# Substitution analysis of a minibinder against VacJ

The target was bacterial VacJ, represented by this sequence: MLNRSALILRYKEPAVRWINKADPNPDGPAITLDDVNEERTVYLIDEEVADTPEQLRKWVKANFRPLFESELGGWYVDPDLWPRKLTLKLFDEWFTVECHTMIFDTVGGPIEDDEI

The starting design was a 94-residue minibinder: EKNSVEFQYKVKPNGSLIIKMKVFKEGKEIGTATLKLRNPVPDEELEELKEKIRKIVLSFLEKPVINAYYLKQAFKKLLKKYGFIRFEFKRANQ

Modelled complex:
Amino acid sequence: MLNRSALILRYKEPAVRWINKADPNPDGPAITLDDVNEERTVYLIDEEVADTPEQLRKWVKANFRPLFESELGGWYVDPDLWPRKLTLKLFDEWFTVECHTMIFDTVGGPIEDDEI
Amino acid sequence: EKNSVEFQYKVKPNGSLIIKMKVFKEGKEIGTATLKLRNPVPDEELEELKEKIRKIVLSFLEKPVINAYYLKQAFKKLLKKYGFIRFEFKRANQ
């Protein structure tokens, strides 16, 4: 079992509305909640962060902005299209935080990034 | 001040291909696009494939809004026969 926890952001309807509203000339059908939540980024965090709900919430309050920017940049690279102010309130309206503490590596050996 | 793409690539020992692209809009680097494909690309197809990828990126740069989801869908369609695994676009000023 890895000494990490996994944090996942599940999108809520307000985030999906922003995704569709920010692109006035889409190259395909409107993006749905199911489309977005089909595959989510897994953020590995220190295992102790998830020891209690209070520690997790404290970590989110301190660290939500980089996660928010990571998600926004995955949709629109131009930050002028992002919400003007990235607040914790907006983050909570757009995402449900999902956290998992039991992570097993069934492969073994070193974990590496694909690098060029 | 032209839009451009600079390519780098690596064939992994298992035959998968990683393509990394520096993307320039009007002479300024705006980010890095990374593609991963499960299957090798035959040498005779590689240059043509790179040009098709370049055309997709450049066509998206001509739009007033660059939607990374639709860019990913375009790559999934183009690269289906090579085993598209993932696409990531990472902003230059983070």
């Amino acid at each position: 079992m890895l000494n990490r926890s996994a944090l996942i952001l599940r999108y809520k309807e307000p985030a999906v509305r922003w995704i569709n509203k920010a692109d006035p000339n889409p190259d395909g059908p409107a993006i749905t909640l199911d489309d977005v939540n089909e595959e989510r980024t897994v953020y590995l965090i220190d295992e102790e962060v998830a020891d209690t709900p209070e520690q997790l919430r404290k970590w989110v309050k301190a660290n939500f902005r980089p996660l928010f920017e990571s998600e926004l940049g995955g949709w629109y690279v131009d930050p002028d299209l992002w919400p003007r102010k990235l607040t914790l309130k907006l983050f909570d309206e757009w995402f449900t935080v999902e956290c998992h503490t039991m992570i097993f590596d069934t492969v073994g050996g070193p974990i590496e990034d694909d690098e060029i | 001040e032209k839009n451009s793409v600079e390519f780098q690539y690596k064939v992994k020992p298992n035959g998968s291909l990683i393509i990394k692209m520096k993307v320039f809009k009007e002479g300024k680097e705006i980010g890095t696009a990374t593609l991963k494909l499960r299957n090798p690309v035959p040498d005779e197809e590689l240059e043509e494939l790179k040009e098709k990828i370049r055309k997709i990126v450049l066509s998206f740069l001509e739009k007033p809004v660059i939607n990374a989801y639709y860019l990913k869908q375009a790559f999934k369609k183009l690269l289906k026969k090579y085993g598209f695994i993932r696409f990531e676009f990472k902003r230059a000023n983070q």

The site on VacJ had three main parts: an acidic loop from Asp23 to Ile31, a largely hydrophobic patch around Trp75, Tyr76 and Val77, and a tail ending in Asp114, Glu115 and Ile116. Binder residues 63 to 70, spanning a loop and the start of helix 2, met the first two parts, while the binder's strands met the tail and the edge of the patch. All structures and outcomes here are computational predictions, and none was tested experimentally. Each variant was made from and compared with the best design at that point, termed the parent.

(1) In predicted binding, the Ile19Leu/Lys20Tyr variant was essentially unchanged. Position 19, on strand 2, had no stable target contact with either side chain. Lys20 had rested against target Ile116; tyrosine kept that contact, reached Glu115 and hydrogen-bonded to the Asp114 backbone. Binder Ile18 meanwhile lost contact with Ile116, possibly offsetting these additions. The starting design remained the parent.

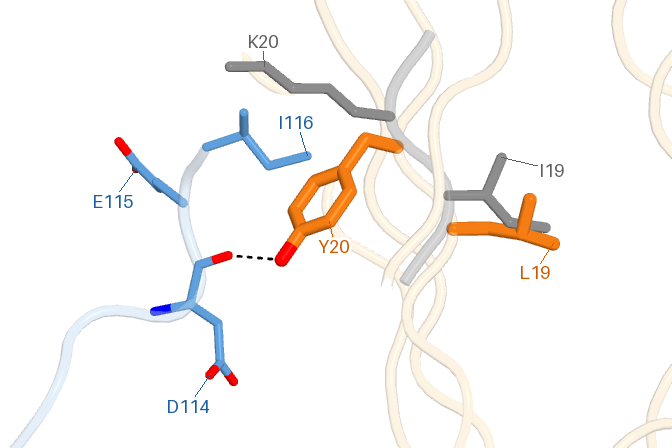
Lys20Tyr and Ile19Leu are shown with target Asp114, Glu115 and Ile116, with old side chains in gray, new ones in orange and target residues in blue. Dashes in these pictures mark polar contacts in a single prediction; the text goes by what most predictions agree on, which may be fewer bonds.

(2) With Gln8Arg and Phe60Leu, the binder was predicted to bind VacJ less well. Position 8 on strand 1 still lay against target Ile116, and position 60 on helix 1 still only grazed target Asp27. Binder Asn67 lost its hydrogen bond to target Asp23, but the contacts offered no clear explanation. Neither substitution was kept.

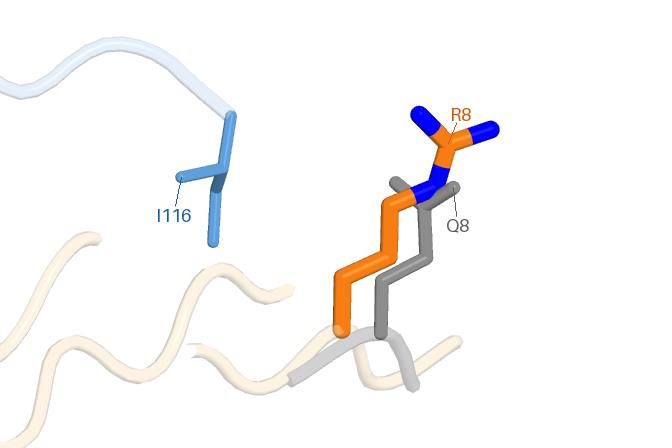
Gln8Arg is shown with target Ile116.

(3) Engineered into the parent, Ile18Val and Lys36Arg preserved modelled binding. Both conserved their chemistry: valine on strand 2 still contacted target Asp114 and Ile116, and arginine on strand 3 maintained the salt bridge to Asp114. Binder Lys12 lost its own bridge to that aspartate without evident net cost. The parent was retained.

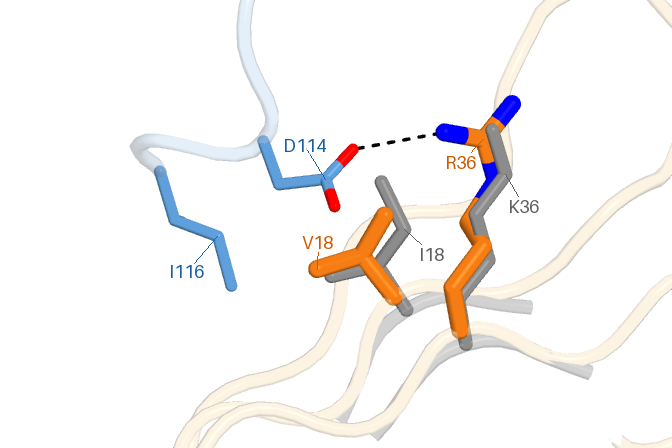
Ile18Val and Lys36Arg are shown with target Asp114 and Ile116.

(4) Grafting Lys63Arg and Tyr70Lys onto the parent left its predicted grip about the same. Arg63, in the binder loop, kept the salt bridge to target Asp27. On helix 2, Tyr70 had covered target Pro26, Asp27, Gly28 and Ile31 and hydrogen-bonded to the Gly28 and Pro29 backbone; lysine instead formed salt bridges with Asp23 and Asp27. Charge pairing may have compensated for the lost contacts. The pair was not adopted.

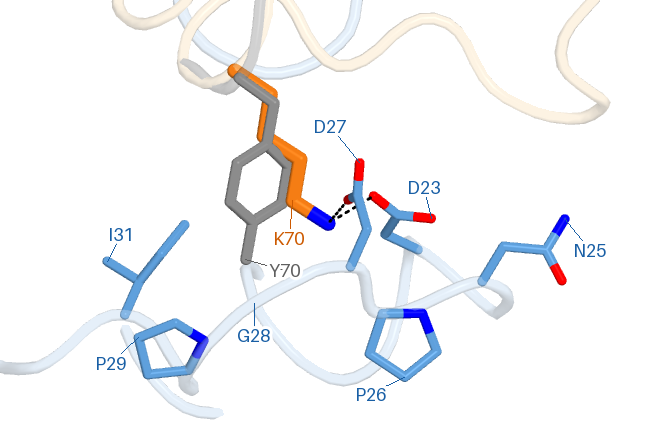
Tyr70Lys is shown with target Asp23, Pro26, Asp27, Gly28, Pro29 and Ile31.

(5) Taken on its own, Ile66Lys appeared to disfavor binding strongly in the predictions. Ile66, in the binder loop, had packed against target Val77. The variant could not be placed reliably on VacJ, so its contacts were unknown, although a charge beside a hydrophobic patch is plausibly costly. It was discarded.

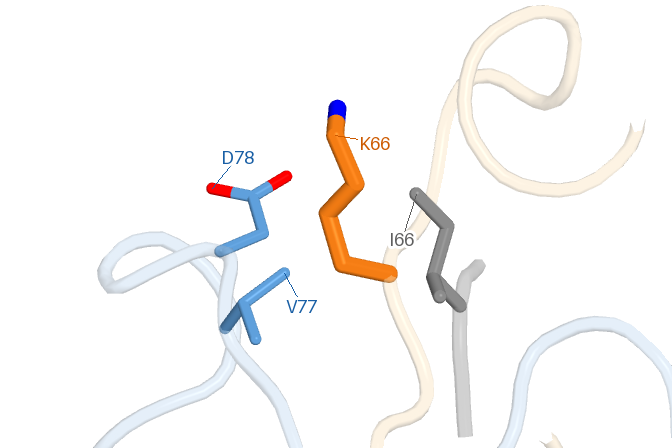
Ile66Lys is shown with target Val77 and Asp78.

(6) The outcome of Lys63Glu with Asn67Tyr was a loss of computed binding. Glu63 gave up the salt bridge to target Asp27 and only brushed Asn25. In the same binder loop, Tyr67 lay against target Pro24 and Tyr76 but lacked the asparagine's hydrogen bonds to Asp23 and Tyr76. Binder Val65 and Ala68 also lost packing, although Ile66 and Tyr70 gained hydrogen bonds. Either substitution could have been responsible, and both were dropped.

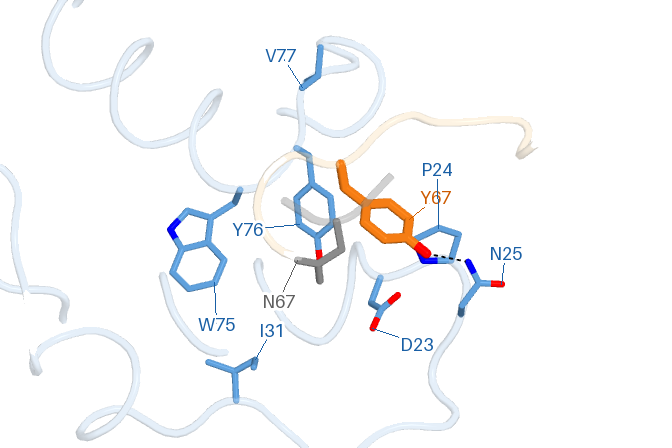
Asn67Tyr is shown with target residues including Asp23, Pro24 and Tyr76.

(7) In modelled binding, the Ile66Pro variant was impaired. Proline lost the contact with target Val77 and only skimmed Trp75 and Tyr76, while binder Asn67 lost its bond to target Asp23. Together with variant 5, this suggested that position 66 benefits from the shape and nonpolar reach of isoleucine, which was retained.

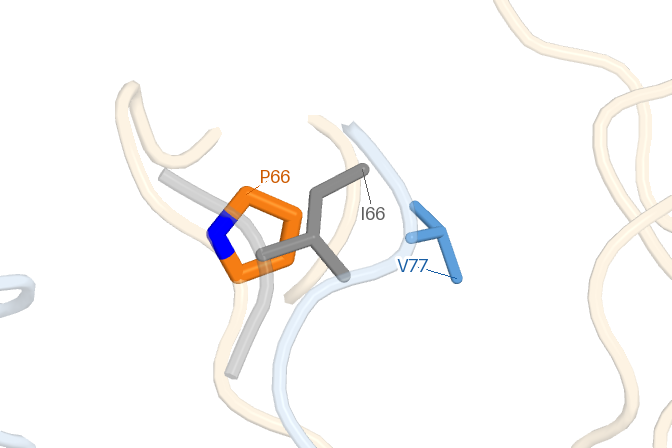
Ile66Pro is shown with target Val77.

(8) When Lys36Met and Lys63Glu were made, the binder was predicted to bind more weakly. Methionine could not form the salt bridge to target Asp114, and Glu63 replaced the bridge to target Asp27 with a close approach of like charges. Binder Asn67 and Tyr70 also lost contacts with the acidic loop. Poorer charge complementarity was a likely cause, though the two sites were not separated. The parent stood.

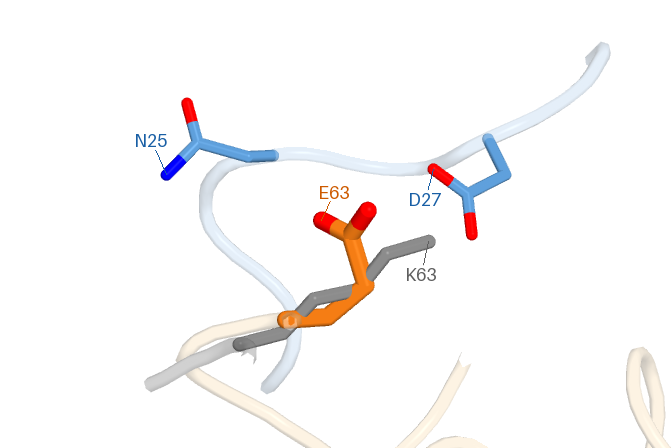
Lys63Glu is shown with target Asn25 and Asp27.

(9) Introduced into the parent, Tyr70Arg tightened predicted binding. Arginine kept the packing against target Gly28 and Ile31 and the hydrogen bond to the Pro29 backbone, but shed the tyrosine's other contacts; binder Asn67 again lost its bond to target Asp23. The contacts thus did not explain the gain, which may have reflected attraction between a long cationic side chain and the acidic loop. This variant became the parent.

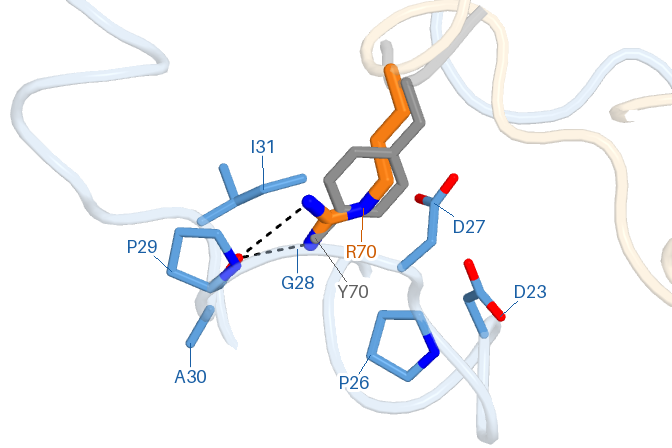
Tyr70Arg is shown with target Asp23 and Pro26 through Ile31.

(10) Grafting Arg70Tyr and Arg91Phe onto the new parent loosened its modelled grip. The restored tyrosine regained target Pro26 and Asp27, and Phe91 on strand 4 added target Asp78 to the arginine's contacts with Val77 and Pro79. Broader packing apparently did not make up for removing positive charge near an acidic surface. Given variant 9, the reversion alone could account for the loss. Both arginines were kept.

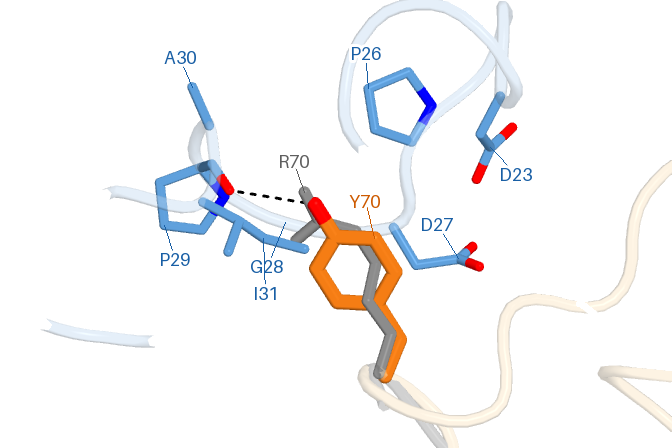
Arg70Tyr is shown with target Asp23 and Pro26 through Ile31.

(11) By itself, Gln8Lys appeared neutral for predicted binding. Gln8 had no persistent target contact in this parent, whereas lysine reached target Ile116. This extra contact with the tail brought no evident benefit, and the substitution was not carried forward.

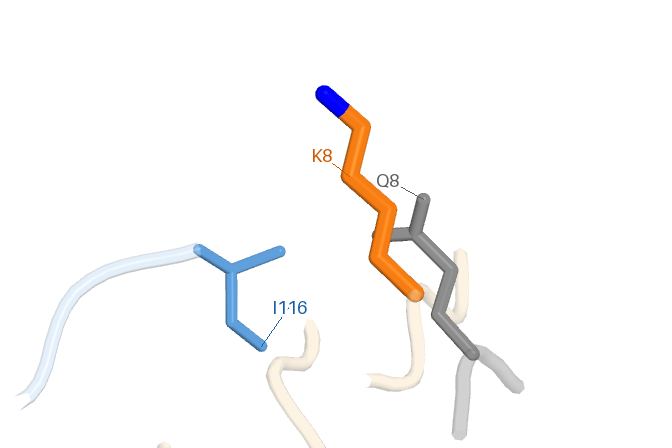
Gln8Lys is shown with target Ile116.

(12) The result of Pro64Gly was a loss of predicted binding. Neither residue made a stable target contact, and binder Ala68 even gained one with target Gly74, so contacts did not account for the result. Proline restricts the backbone, and flexible glycine may have left the binding loop less well organized. Pro64 was retained.

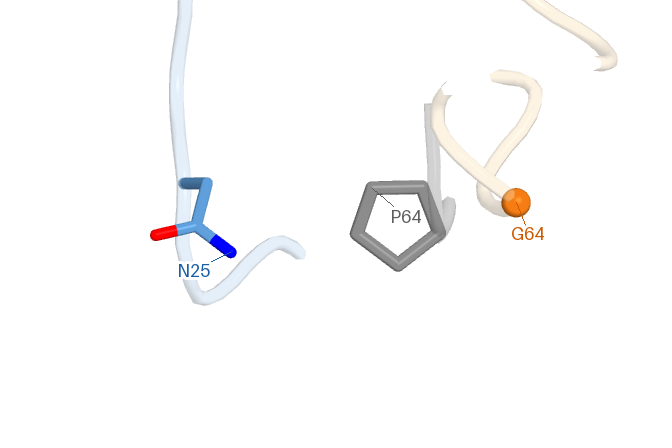
Pro64Gly is shown with target Asn25.

(13) In computed binding, the Lys10Met/Ala68Leu variant was greatly improved. Met10 on strand 1 contacted target Ile116, as lysine had. On helix 2, Leu68 kept the alanine's packing and backbone hydrogen bond with target Trp75 and extended to Gly74 and Val77, plausibly covering the hydrophobic patch more fully. Binder Asn67 regained its bond to target Asp23, and Arg70 reached target Pro26. Both substitutions passed into the parent, their separate contributions unresolved by this variant.

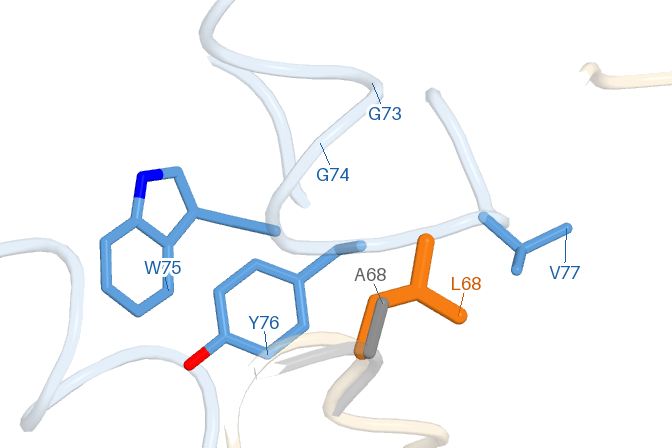
Ala68Leu is shown with target Gly73 through Val77.

(14) With Ile18Val, the binder was expected to bind about equally well. The shorter side chain lost contact with target Asp114 but still met Ile116. As in variant 3, this strand position seemed to tolerate a smaller hydrophobic residue. The parent kept isoleucine.

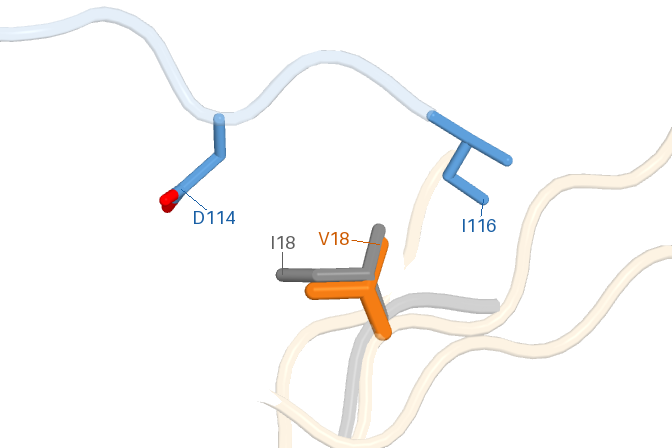
Ile18Val is shown with target Asp114 and Ile116.

(15) Built into the parent, Met10Lys and Glu62Ala preserved predicted binding. Lys10 contacted target Ile116 as methionine had, position 62 on helix 1 had no lasting target contact in either form, and binder Asn67 lost its bond to target Asp23. Because the gain of variant 13 survived the removal of Met10, Leu68 was its probable source, unless Glu62Ala masked a loss. The parent was not replaced.

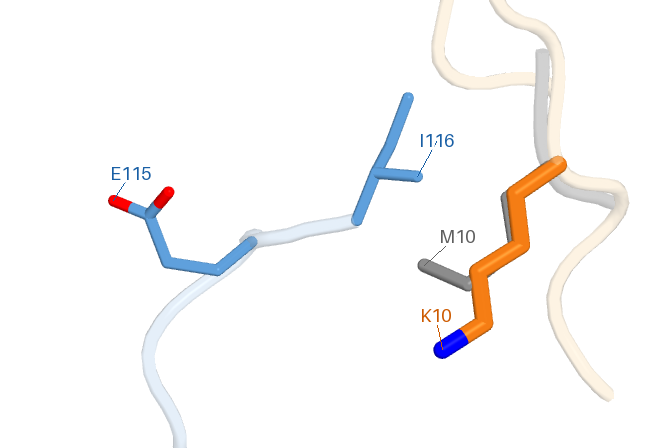
Met10Lys is shown with target Glu115 and Ile116.

(16) Adding Ile66Leu and Leu68Lys to the parent weakened its computed hold on VacJ. Ile66 had only light contact with target Trp75, Tyr76 and Val77 in this parent, and leucine no longer reached Val77. Lys68 retained the contacts of Leu68 and added a hydrogen bond to the target Gly73 backbone. The cost of placing a charge against the hydrophobic patch, the altered branching at position 66, or both may have outweighed that bond. Neither substitution was kept.

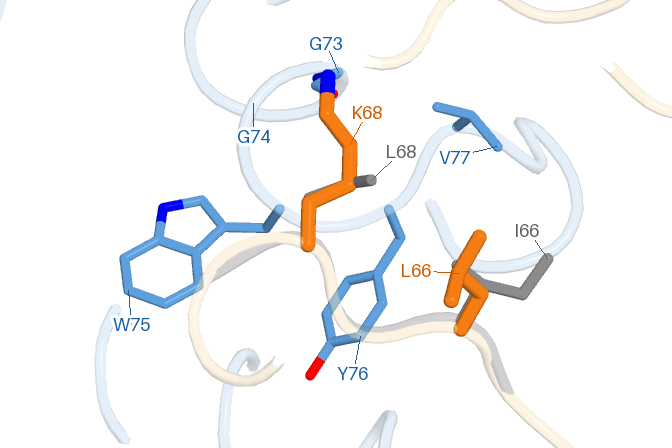
Leu68Lys and Ile66Leu are shown with target Gly73 through Val77.

(17) Taken together, Lys63Asn and Tyr69Phe appeared to disfavor binding in the model. Asn63 lost the salt bridge to target Asp27 and found no stable replacement, while Phe69 on helix 2 kept the tyrosine's packing against target Ile31 and Trp75. A cost from the missing charge would agree with variants 6 and 8, although a role for the tyrosine hydroxyl was not excluded. The parent was retained.

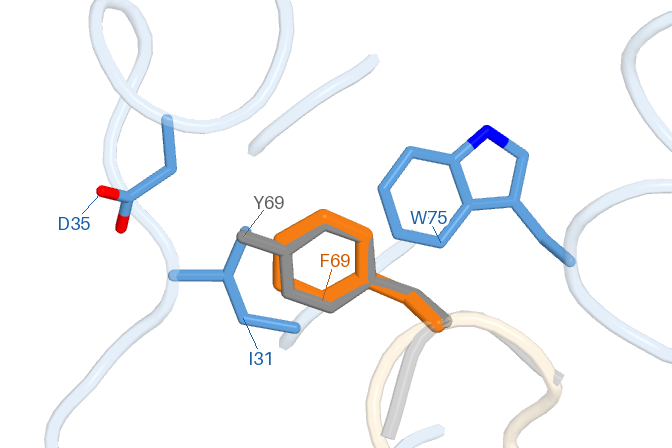
Tyr69Phe is shown with target Ile31, Asp35 and Trp75.

(18) The outcome of Lys12His with Arg70Ala was a decline in predicted binding. His12 on strand 1 only grazed target Asp114, with which lysine had formed a salt bridge. In this parent, Arg70 bridged to target Asp23, lay against Pro26, Gly28 and Ile31, and hydrogen-bonded to the Pro29 backbone; alanine made none of these contacts. Binder Asn67 also lost its hydrogen bond to target Tyr76. Either shortened side chain could have contributed, and both were rejected.

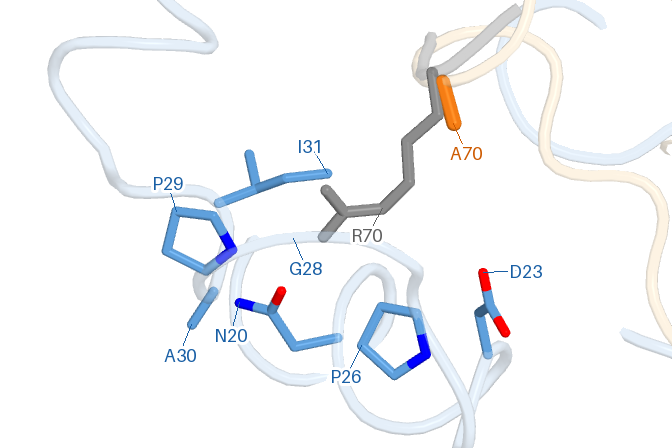
Arg70Ala is shown with target residues including Asp23, Pro26, Gly28, Pro29 and Ile31.

(19) In modelled binding, the Lys20Gly variant was about unchanged. Removing the side chain left only a marginal contact with target Ile116, which binder Gln8 now engaged. With variant 1, this suggested that the side chain at position 20 mattered little. The substitution was not adopted.

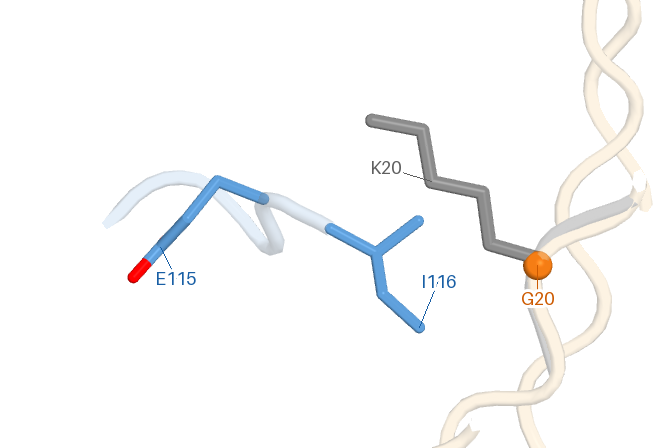
Lys20Gly is shown with target Glu115 and Ile116.

The best design was variant 13, which carried Lys10Met, Ala68Leu and Tyr70Arg. It was predicted to bind far better than the starting design, and its interface was modelled with confidence.

Its sequence was: EKNSVEFQYMVKPNGSLIIKMKVFKEGKEIGTATLKLRNPVPDEELEELKEKIRKIVLSFLEKPVINLYRLKQAFKKLLKKYGFIRFEFKRANQ

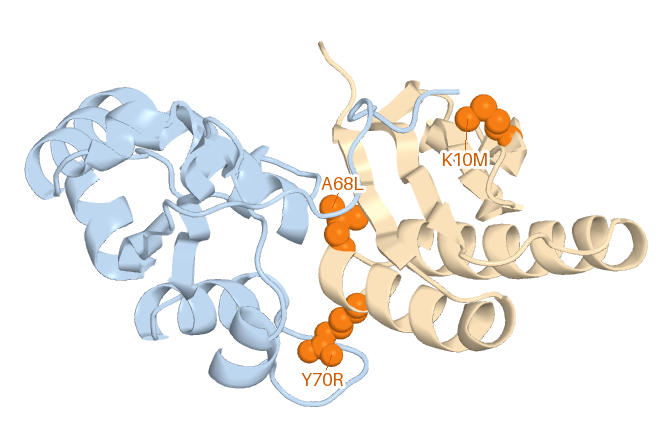
The final complex is shown with VacJ in pale blue, the binder in pale orange and side chains that differ from the start as orange spheres.

Overall, the predictions favored an interface centered on binder residues 63 to 70. Against the target's hydrophobic patch, they preferred isoleucine at 66 and, most probably, the added nonpolar bulk of leucine at 68, whose backbone bonded to target Trp75. Binder Val65, Asn67, Tyr69, Phe89 and Arg91 completed that surface. Against the acidic loop, they favored arginine at 70, which combines charge, packing and hydrogen bonding, and a positive residue at 63, although the latter was examined only in paired substitutions.

At the target's tail, the favored design placed Lys12, Lys36 and Arg86 around Asp114, whereas changes in packing against Ile116 from binder positions 8, 10, 18 and 20 offered little. The predictions argued against lysine or proline at 66 and glycine in place of Pro64 and, less directly, against lysine at 68, tyrosine at 67 and the removal of positive side chains facing target Asp23, Asp27 and Asp114.